The starting design was a nanobody that had no reliably predicted way of sitting on its target, a cyclophilin TM1367-like domain-containing protein from Desulfarculaceae. All structures and mutation effects described here came from computation, and none was measured in an experiment.

Target sequence: MPTPVRLVIEGLELLGHLDESPAGRALAVRLPLAWSAQRWGREYYGPLDQPVGEPAGEGRQEMAVGELAYHPESGLLCLFFGPTPMSRGDEPRAAFPVLPVGKLEGDWEALAALGPQAEGRLEAR

Starting nanobody: EVQLVESGGGTVQPGGSLRLSCEVSGTLSDENVMGWDRQAPGKQRELVATITSDGYINYADSVKGRFAISRDKDKNTVYLEMNNLKPEDTAVYYCDVYLINPDTGTIEFSWGQGTQVTVSS

Co-folded model of the target and the binder:
Amino acid sequence: MPTPVRLVIEGLELLGHLDESPAGRALAVRLPLAWSAQRWGREYYGPLDQPVGEPAGEGRQEMAVGELAYHPESGLLCLFFGPTPMSRGDEPRAAFPVLPVGKLEGDWEALAALGPQAEGRLEAR
Amino acid sequence: EVQLVESGGGTVQPGGSLRLSCEVSGTLSDENVMGWDRQAPGKQRELVATITSDGYINYADSVKGRFAISRDKDKNTVYLEMNNLKPEDTAVYYCDVYLINPDTGTIEFSWGQGTQVTVSS
């Protein structure tokens, strides 16, 4: 079963789920997780406050709006909500392959209005 | 370490044109993104245009159709041709580079000192 989650970031709340991939489950068993993110186009990415291991999975760079992804080599959680400097068109695009782990819904323009750095927390709901 | 030097800024009337240039020195990673950001007084720095090392280009909606980015990979030079300039284009324009290291999961961001563009009557 997908794990229902919320991401609280600078007072905004985004709701969604972690999927049943190995990476999604690795994150789910360690919730709640604090997240120190920085802005890269329409992406926030950054380290989680604790490692979640090296789950198996096939990475990709092309992402969807609202998609969460994880980079196990560096412990980075990524949230995509529009084009990044790496994009080839209007699609969200990671700088390097990342493991998809879930999807959130929310007010992307409110998220885009936040600054170059943001503190967040991913929680089970 | 990379160093970036912008040139080509100035003051123009609305509807005018400018061409910005940026020379990048130092060692670039194989995967990189070059581009231009701008910052107007009291506003956040915003992305204007980017071009990837393999040639893909992206523009902010506010400049599409008016600005054109290009790069000369042999000279490590990136250009921004700005046409039909408007007062809201007034800002300091920064040339920047994102050096991508997939082995460490890092993106190293470097930028120059900026060049002022002023569009005024």
């Amino acid at each position: 079963m997908p794990t229902p989650v919320r991401l609280v970031i600078e007072g905004l709340e985004l709701l969604g789920h972690l999927d049943e991939s190995p990476a999604g489950r690795a994150l789910a068993v360690r919730l709640p997780l604090a997240w120190s993110a920085q802005r890269w186009g329409r992406e926030y990415y950054g380290p989680l406050d604790q490692p979640v291991g090296e789950p198996a999975g096939e990475g990709r760079q092309e992402m969807a709006v609202g998609e969460l992804a994880y980079h196990p080599e560096s412990g980075l959680l990524c949230l995509f909500f529009g084009p990044t400097p790496m994009s080839r068109g209007d699609e969200p695009r990671a700088a390097f392959p990342v493991l998809p782990v879930g999807k959130l819904e929310g007010d992307w323009e409110a998220l885009a209005a936040l600054g170059p750095q943001a503190e967040g927390r991913l929680e089970a709901r | 370490e990379v160093q970036l030097v912008e040139s080509g800024g100035g003051t123009v009337q609305p509807g005018g044109s400018l061409r910005l240039s940026c020379e990048v020195s130092g060692t670039l990673s194989d995967e990189n993104v070059m581009g231009w950001d701008r910052q107007a007084p009291g506003k956040q720095r915003e992305l204007v245009a980017t071009i990837t090392s393999d040639g893909y280009i992206n523009y902010a909606d506010s400049v599409k159709g008016r600005f054109a980015i290009s790069r000369d990979k042999d000279k490590n030079t990136v250009y921004l041709e700005m046409n039909n300039l408007k007062p809201e284009d007034t800002a300091v324009y920064y040339c920047d580079v994102y050096l991508i290291n997939p082995d460490t999961g890092t993106i190293e961001f470097s930028w120059g000192q900026g060049t002022q563009v002023t569009v005024s009557s």

Residues are numbered sequentially along each chain, not by an antibody scheme. Each mutant was made from, and compared with, the best design up to that point, called the parent sequence.

Tyr56→Ile, in CDR2, had a negative predicted effect. It replaced an aromatic ring with a smaller, branched side chain, but neither version of the nanobody could be placed with confidence, so there were no contacts to explain the result. Tyr56 stayed.

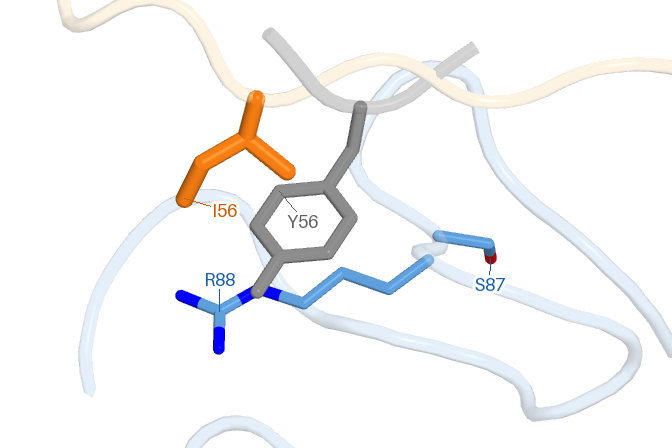
Tyr56→Ile near target Ser87 and Arg88, with the old side chain in gray, the new one in orange and target residues in blue. Dashes in these pictures mark polar contacts in a single prediction; the description keeps to bonds found in a majority of the models.

With Glu31→Gln/Gly105→Phe, the modelled interface improved, and both mutations were carried forward. The nanobody now had a defined position, in which Phe105 of CDR3 lay against target His71, Glu73 and Phe96, while Gln31 of CDR1 only grazed target Ala95. A phenyl ring offers aromatic neighbours a surface that glycine lacks, so Phe105 looked the likelier contributor, although this pair did not separate the two.

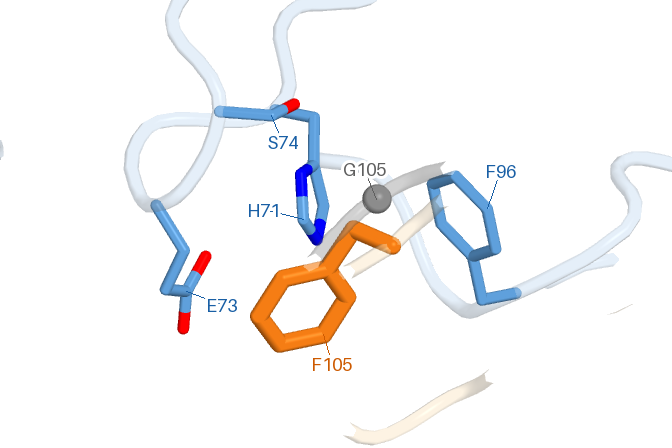
Gly105→Phe with target His71, Glu73, Ser74 and Phe96.

Ile57→Val, in CDR2, left the modelled interface essentially unchanged and was not kept. Both side chains made only marginal contact with target Arg88, so shortening the residue by one carbon probably removed little that the target touched.

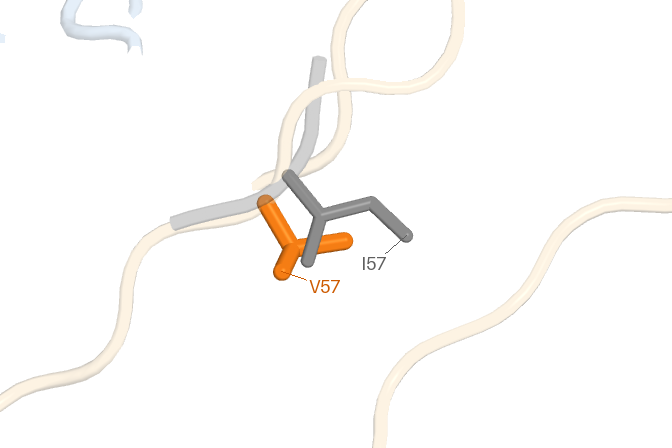
Ile57→Val, with no target residue near enough to be shown.

The predicted effect of Asn58→Trp/Tyr98→Met was negative, and the parent sequence stood. In CDR2, Asn58 had hydrogen bonded to the backbone of target Gly89, whereas the bulky tryptophan rested on target Gly41, Thr84 and Pro85. In CDR3, Tyr98 had covered target Trp40 and Pro85, but methionine reached only Trp40.

The whole nanobody also shifted. Its Gln44 gained packing and a hydrogen bond with target Gln117, and its Asp54 formed a salt bridge with target Arg88. These apparently did not make up for the losses, which included binder Val33 on target Pro85, binder Ile107 on target Trp40, and the salt bridge from binder Lys64 to target Asp90.

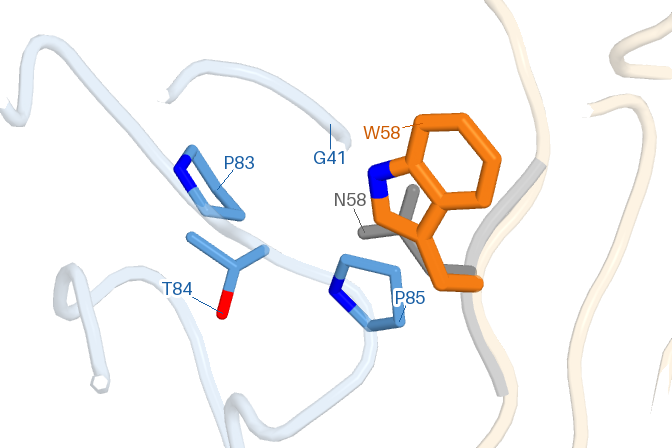
Asn58→Trp with target Gly41, Pro83, Thr84 and Pro85, the old binder superimposed on the new pose.

The CDR3 pair Asn101→Tyr/Asp103→Glu improved the modelled interface and entered the parent sequence. Neither original residue had a consistent contact with the target. Afterwards Tyr101 just brushed target Phe96 and Glu103 still had no partner, but binder Phe109 now leaned on target Trp40. The benefit may therefore have been indirect, through the way the loop was held.

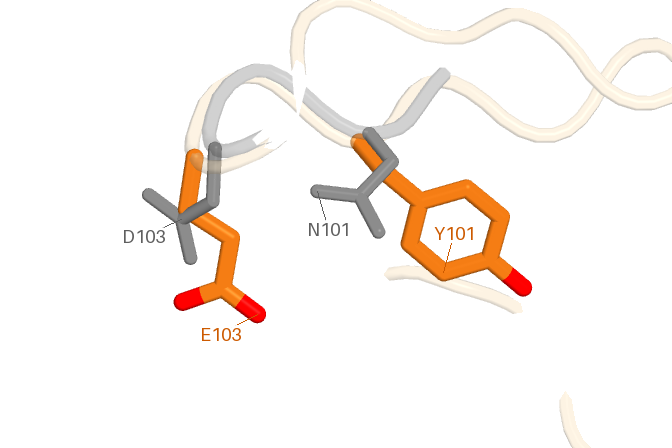
Asn101→Tyr/Asp103→Glu, with no target residue near enough to be shown.

With Thr52→Asn/Thr106→Leu, the modelled interface deteriorated sharply, and the mutant was dropped. Thr52 in CDR2 had lightly touched target Pro85 and Met86, as Thr106 in CDR3 had target Phe96. After the change, the nanobody could no longer be placed reliably. Such faint contacts did not explain so large a loss, though either threonine may have helped shape its loop.

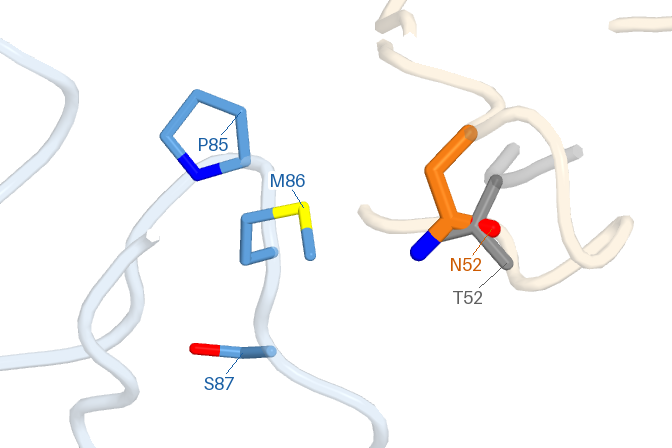
Thr52→Asn with target Pro85, Met86 and Ser87.

Tyr56→Gln had a positive predicted effect and was kept. Glutamine lay against target Arg88, as tyrosine had, so the differences appeared elsewhere. The binder's framework residues Gln44 and Leu47 gained packing on target Ala112 and Thr84, respectively, and its Asn58 added a hydrogen bond to the backbone of target Ser87. The salt bridge between binder Lys64 and target Asp90 was lost. A slimmer, flexible, polar side chain may have let this face of the nanobody settle more closely.

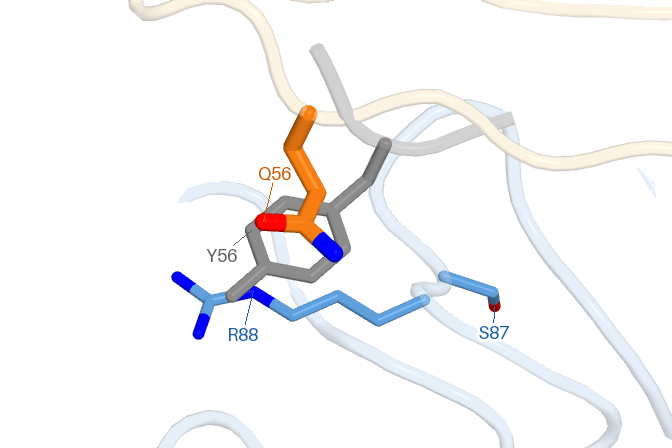
Tyr56→Gln with target Ser87 and Arg88.

For Gln56→Tyr/Leu99→Asn, the predicted effect was strongly negative, so neither mutation was retained. Tyrosine still rested on target Arg88, and CDR3 position 99 had no lasting target contact as either residue. However, the contacts just gained by binder Gln44, Leu47 and Asn58 disappeared. That pattern pointed towards position 56, without excluding a contribution from Asn99.

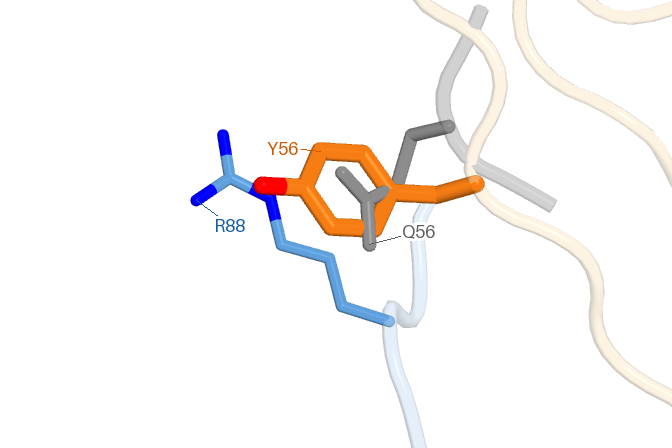
Gln56→Tyr beside target Arg88.

Tyr98→Phe/Phe109→Glu, both in CDR3, made the modelled interface deteriorate greatly and was discarded. Phe98 preserved the packing on target Trp40 and Pro85. Phe109 had lain against target Trp40 and Tyr45, but glutamate found no stable partner, and binder Gln44 and Leu47 also came away from target Ala112 and Thr84. The likeliest cause was the exchange of a ring for a carboxylate beside an aromatic patch, although the missing hydroxyl at position 98 was not tested alone.

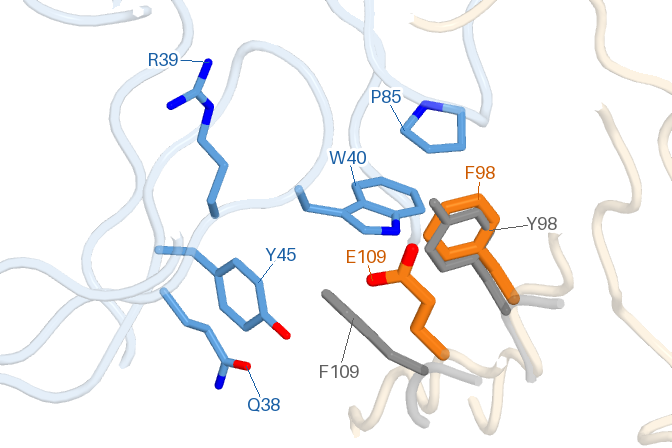
Tyr98→Phe/Phe109→Glu with target Gln38, Arg39, Trp40, Tyr45 and Pro85.

With Asp30→Ser/Leu99→Asn, the modelled interface improved, and this mutant became the parent sequence. Neither position 30 in CDR1 nor position 99 in CDR3 engaged the target steadily, before or after. Binder Gln44 moved its packing from target Ala112 to Leu114, which hardly explained the gain. The result did show that Asn99 was acceptable alongside Ser30 and Gln56.

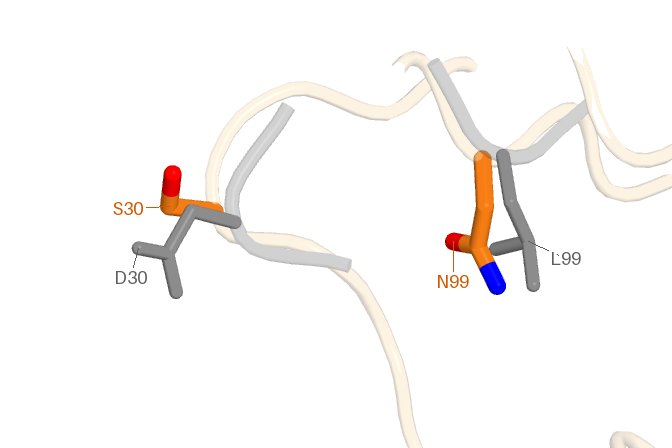
Asp30→Ser/Leu99→Asn, with no target residue near enough to be shown.

Gln31→Glu/Gln56→Tyr had a large negative predicted effect and was not adopted. Gln31 had skimmed target Met86 and Ala95, while glutamate kept only the light touch on Met86. Tyr56 pressed on target Arg88, which Gln56 only grazed in this parent sequence. Meanwhile, binder Leu47 lost its packing on target Gly41 and Thr84, as did binder Asn58 on target Ser87.

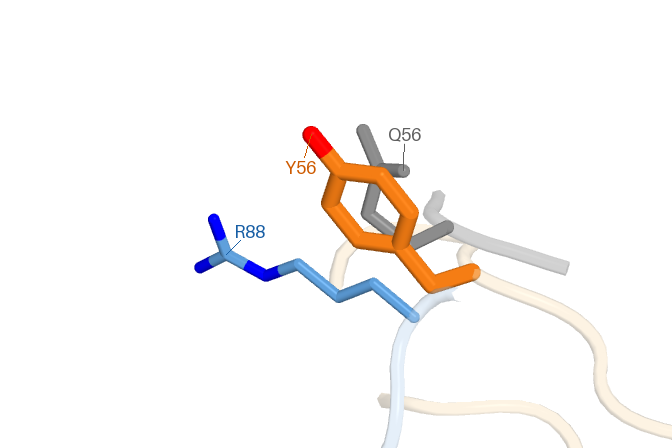
Gln56→Tyr with target Arg88.

When Gln56→Tyr was made alone, the modelled interface deteriorated severely, and glutamine stayed. Tyrosine again made fuller contact with target Arg88, and binder Leu47 and Asn58 lost the same packing as in the preceding mutant. This isolated the tyrosine as sufficient for a large loss. Its ring seemed to gain local contact at the expense of how the surrounding surface was seated, which is why a mutation has to be judged across the whole interface.

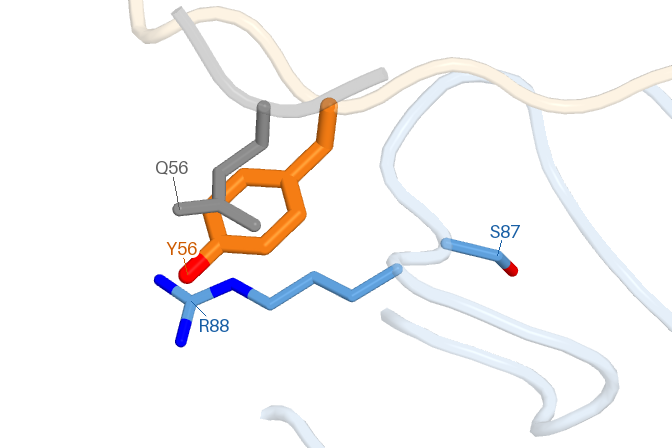
Gln56→Tyr with target Ser87 and Arg88.

The predicted effect of Gln56→Arg/Ile100→Tyr was strongly negative, leaving the parent sequence as it was. Ile100 in CDR3 had nestled against target Met86 and Ala95, and Gln56 had sat at the edge of target Arg88, but the mutant had no dependable placement. Repulsion between the arginines or crowding by the larger tyrosine could each have been responsible.

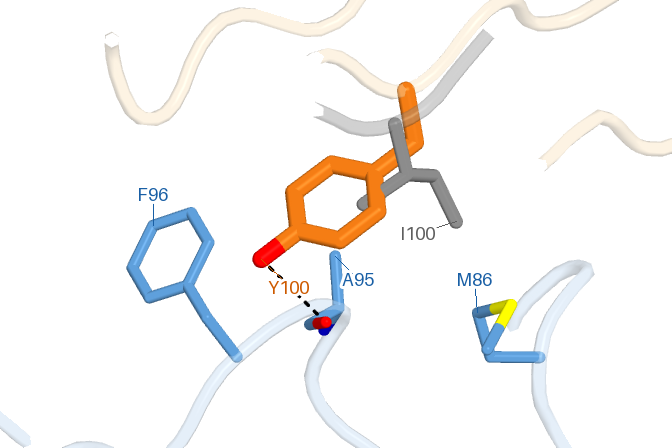
Ile100→Tyr with target Met86, Ala95 and Phe96.

With Ile57→Gln/Phe105→Tyr, the modelled interface deteriorated, and both mutations were set aside. Position 57 still brushed target Arg88, and Tyr105 kept the ring contacts with target His71, Glu73 and Phe96. The losses were in the framework, where Gln44 left target Leu114 and Leu47 left target Gly41. The local contacts did not reveal which mutation was responsible.

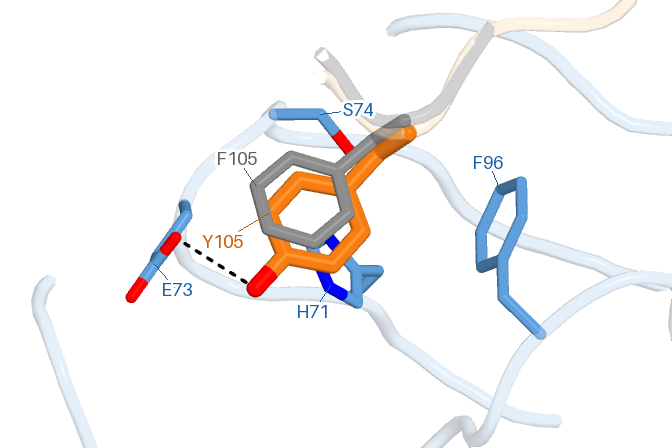
Phe105→Tyr with target His71, Glu73, Ser74 and Phe96.

Gln56→Tyr/Phe105→Gly gave a large negative predicted effect and was not carried forward. Where Phe105 had covered target His71, Glu73 and Phe96, glycine made only glancing contact with target His71, Ser74, Leu76 and Phe96, although binder Pro102 now rested on that phenylalanine. Tyr56 again lay on target Arg88, while binder Gln44 lost target Leu114 and binder Leu47 lost target Gly41 and Thr84. Since Tyr56 alone had been so damaging, the cost of removing the ring at 105 could not be separated out.

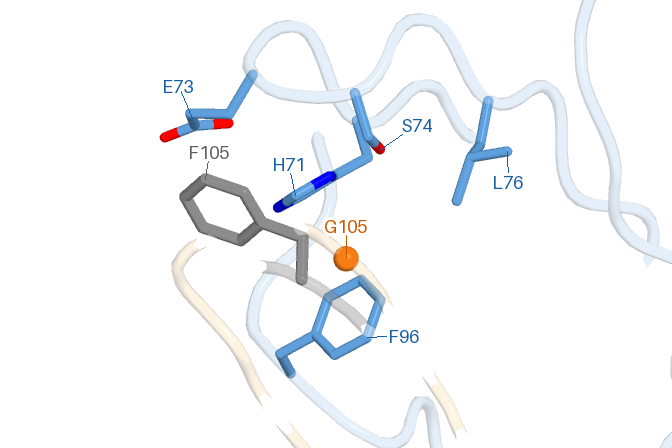
Phe105→Gly with target His71, Glu73, Ser74, Leu76 and Phe96.

The best design overall carried Asp30→Ser/Glu31→Gln/Tyr56→Gln/Leu99→Asn/Asn101→Tyr/Asp103→Glu/Gly105→Phe. Its modelled interface was greatly improved over the start and was predicted with confidence.

Its sequence: EVQLVESGGGTVQPGGSLRLSCEVSGTLSSQNVMGWDRQAPGKQRELVATITSDGQINYADSVKGRFAISRDKDKNTVYLEMNNLKPEDTAVYYCDVYNIYPETFTIEFSWGQGTQVTVSS

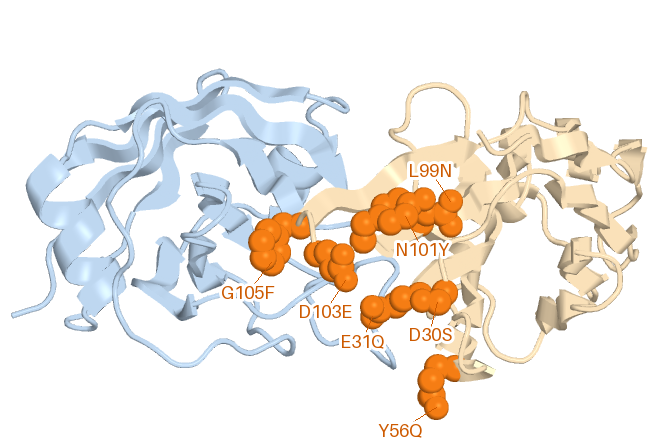
The final complex, with the target in pale blue, the binder in pale orange and side chains that differ from the start as orange spheres.

Against this target, the predictions favored a CDR3 presenting aromatic and aliphatic side chains. Binder Phe105 met target His71, Glu73 and Phe96, binder Ile100 fitted against target Met86 and Ala95, and binder Tyr98, Ile107 and Phe109 gathered around target Trp40, the latter two also reaching Tyr45. Binder Val33, Leu47 and Thr50 enclosed target Pro85. Neutral amides supplied the hydrogen bonds, from binder Asn58 to the target backbone at Ser87 and Gly89, and from binder Gln44 to that at Ala113. Binder Asp61 remained near the like-charged target Asp90, a possible weakness that was never tested.

The clearest single preference was for glutamine over tyrosine at binder position 56. On the weaker evidence of paired mutations, the predictions also favored keeping the threonines at 52 and 106, a ring at 98 and phenylalanine at 105, and avoiding arginine at 56, bulky aromatics at 58 and 100, and a negative charge at 109.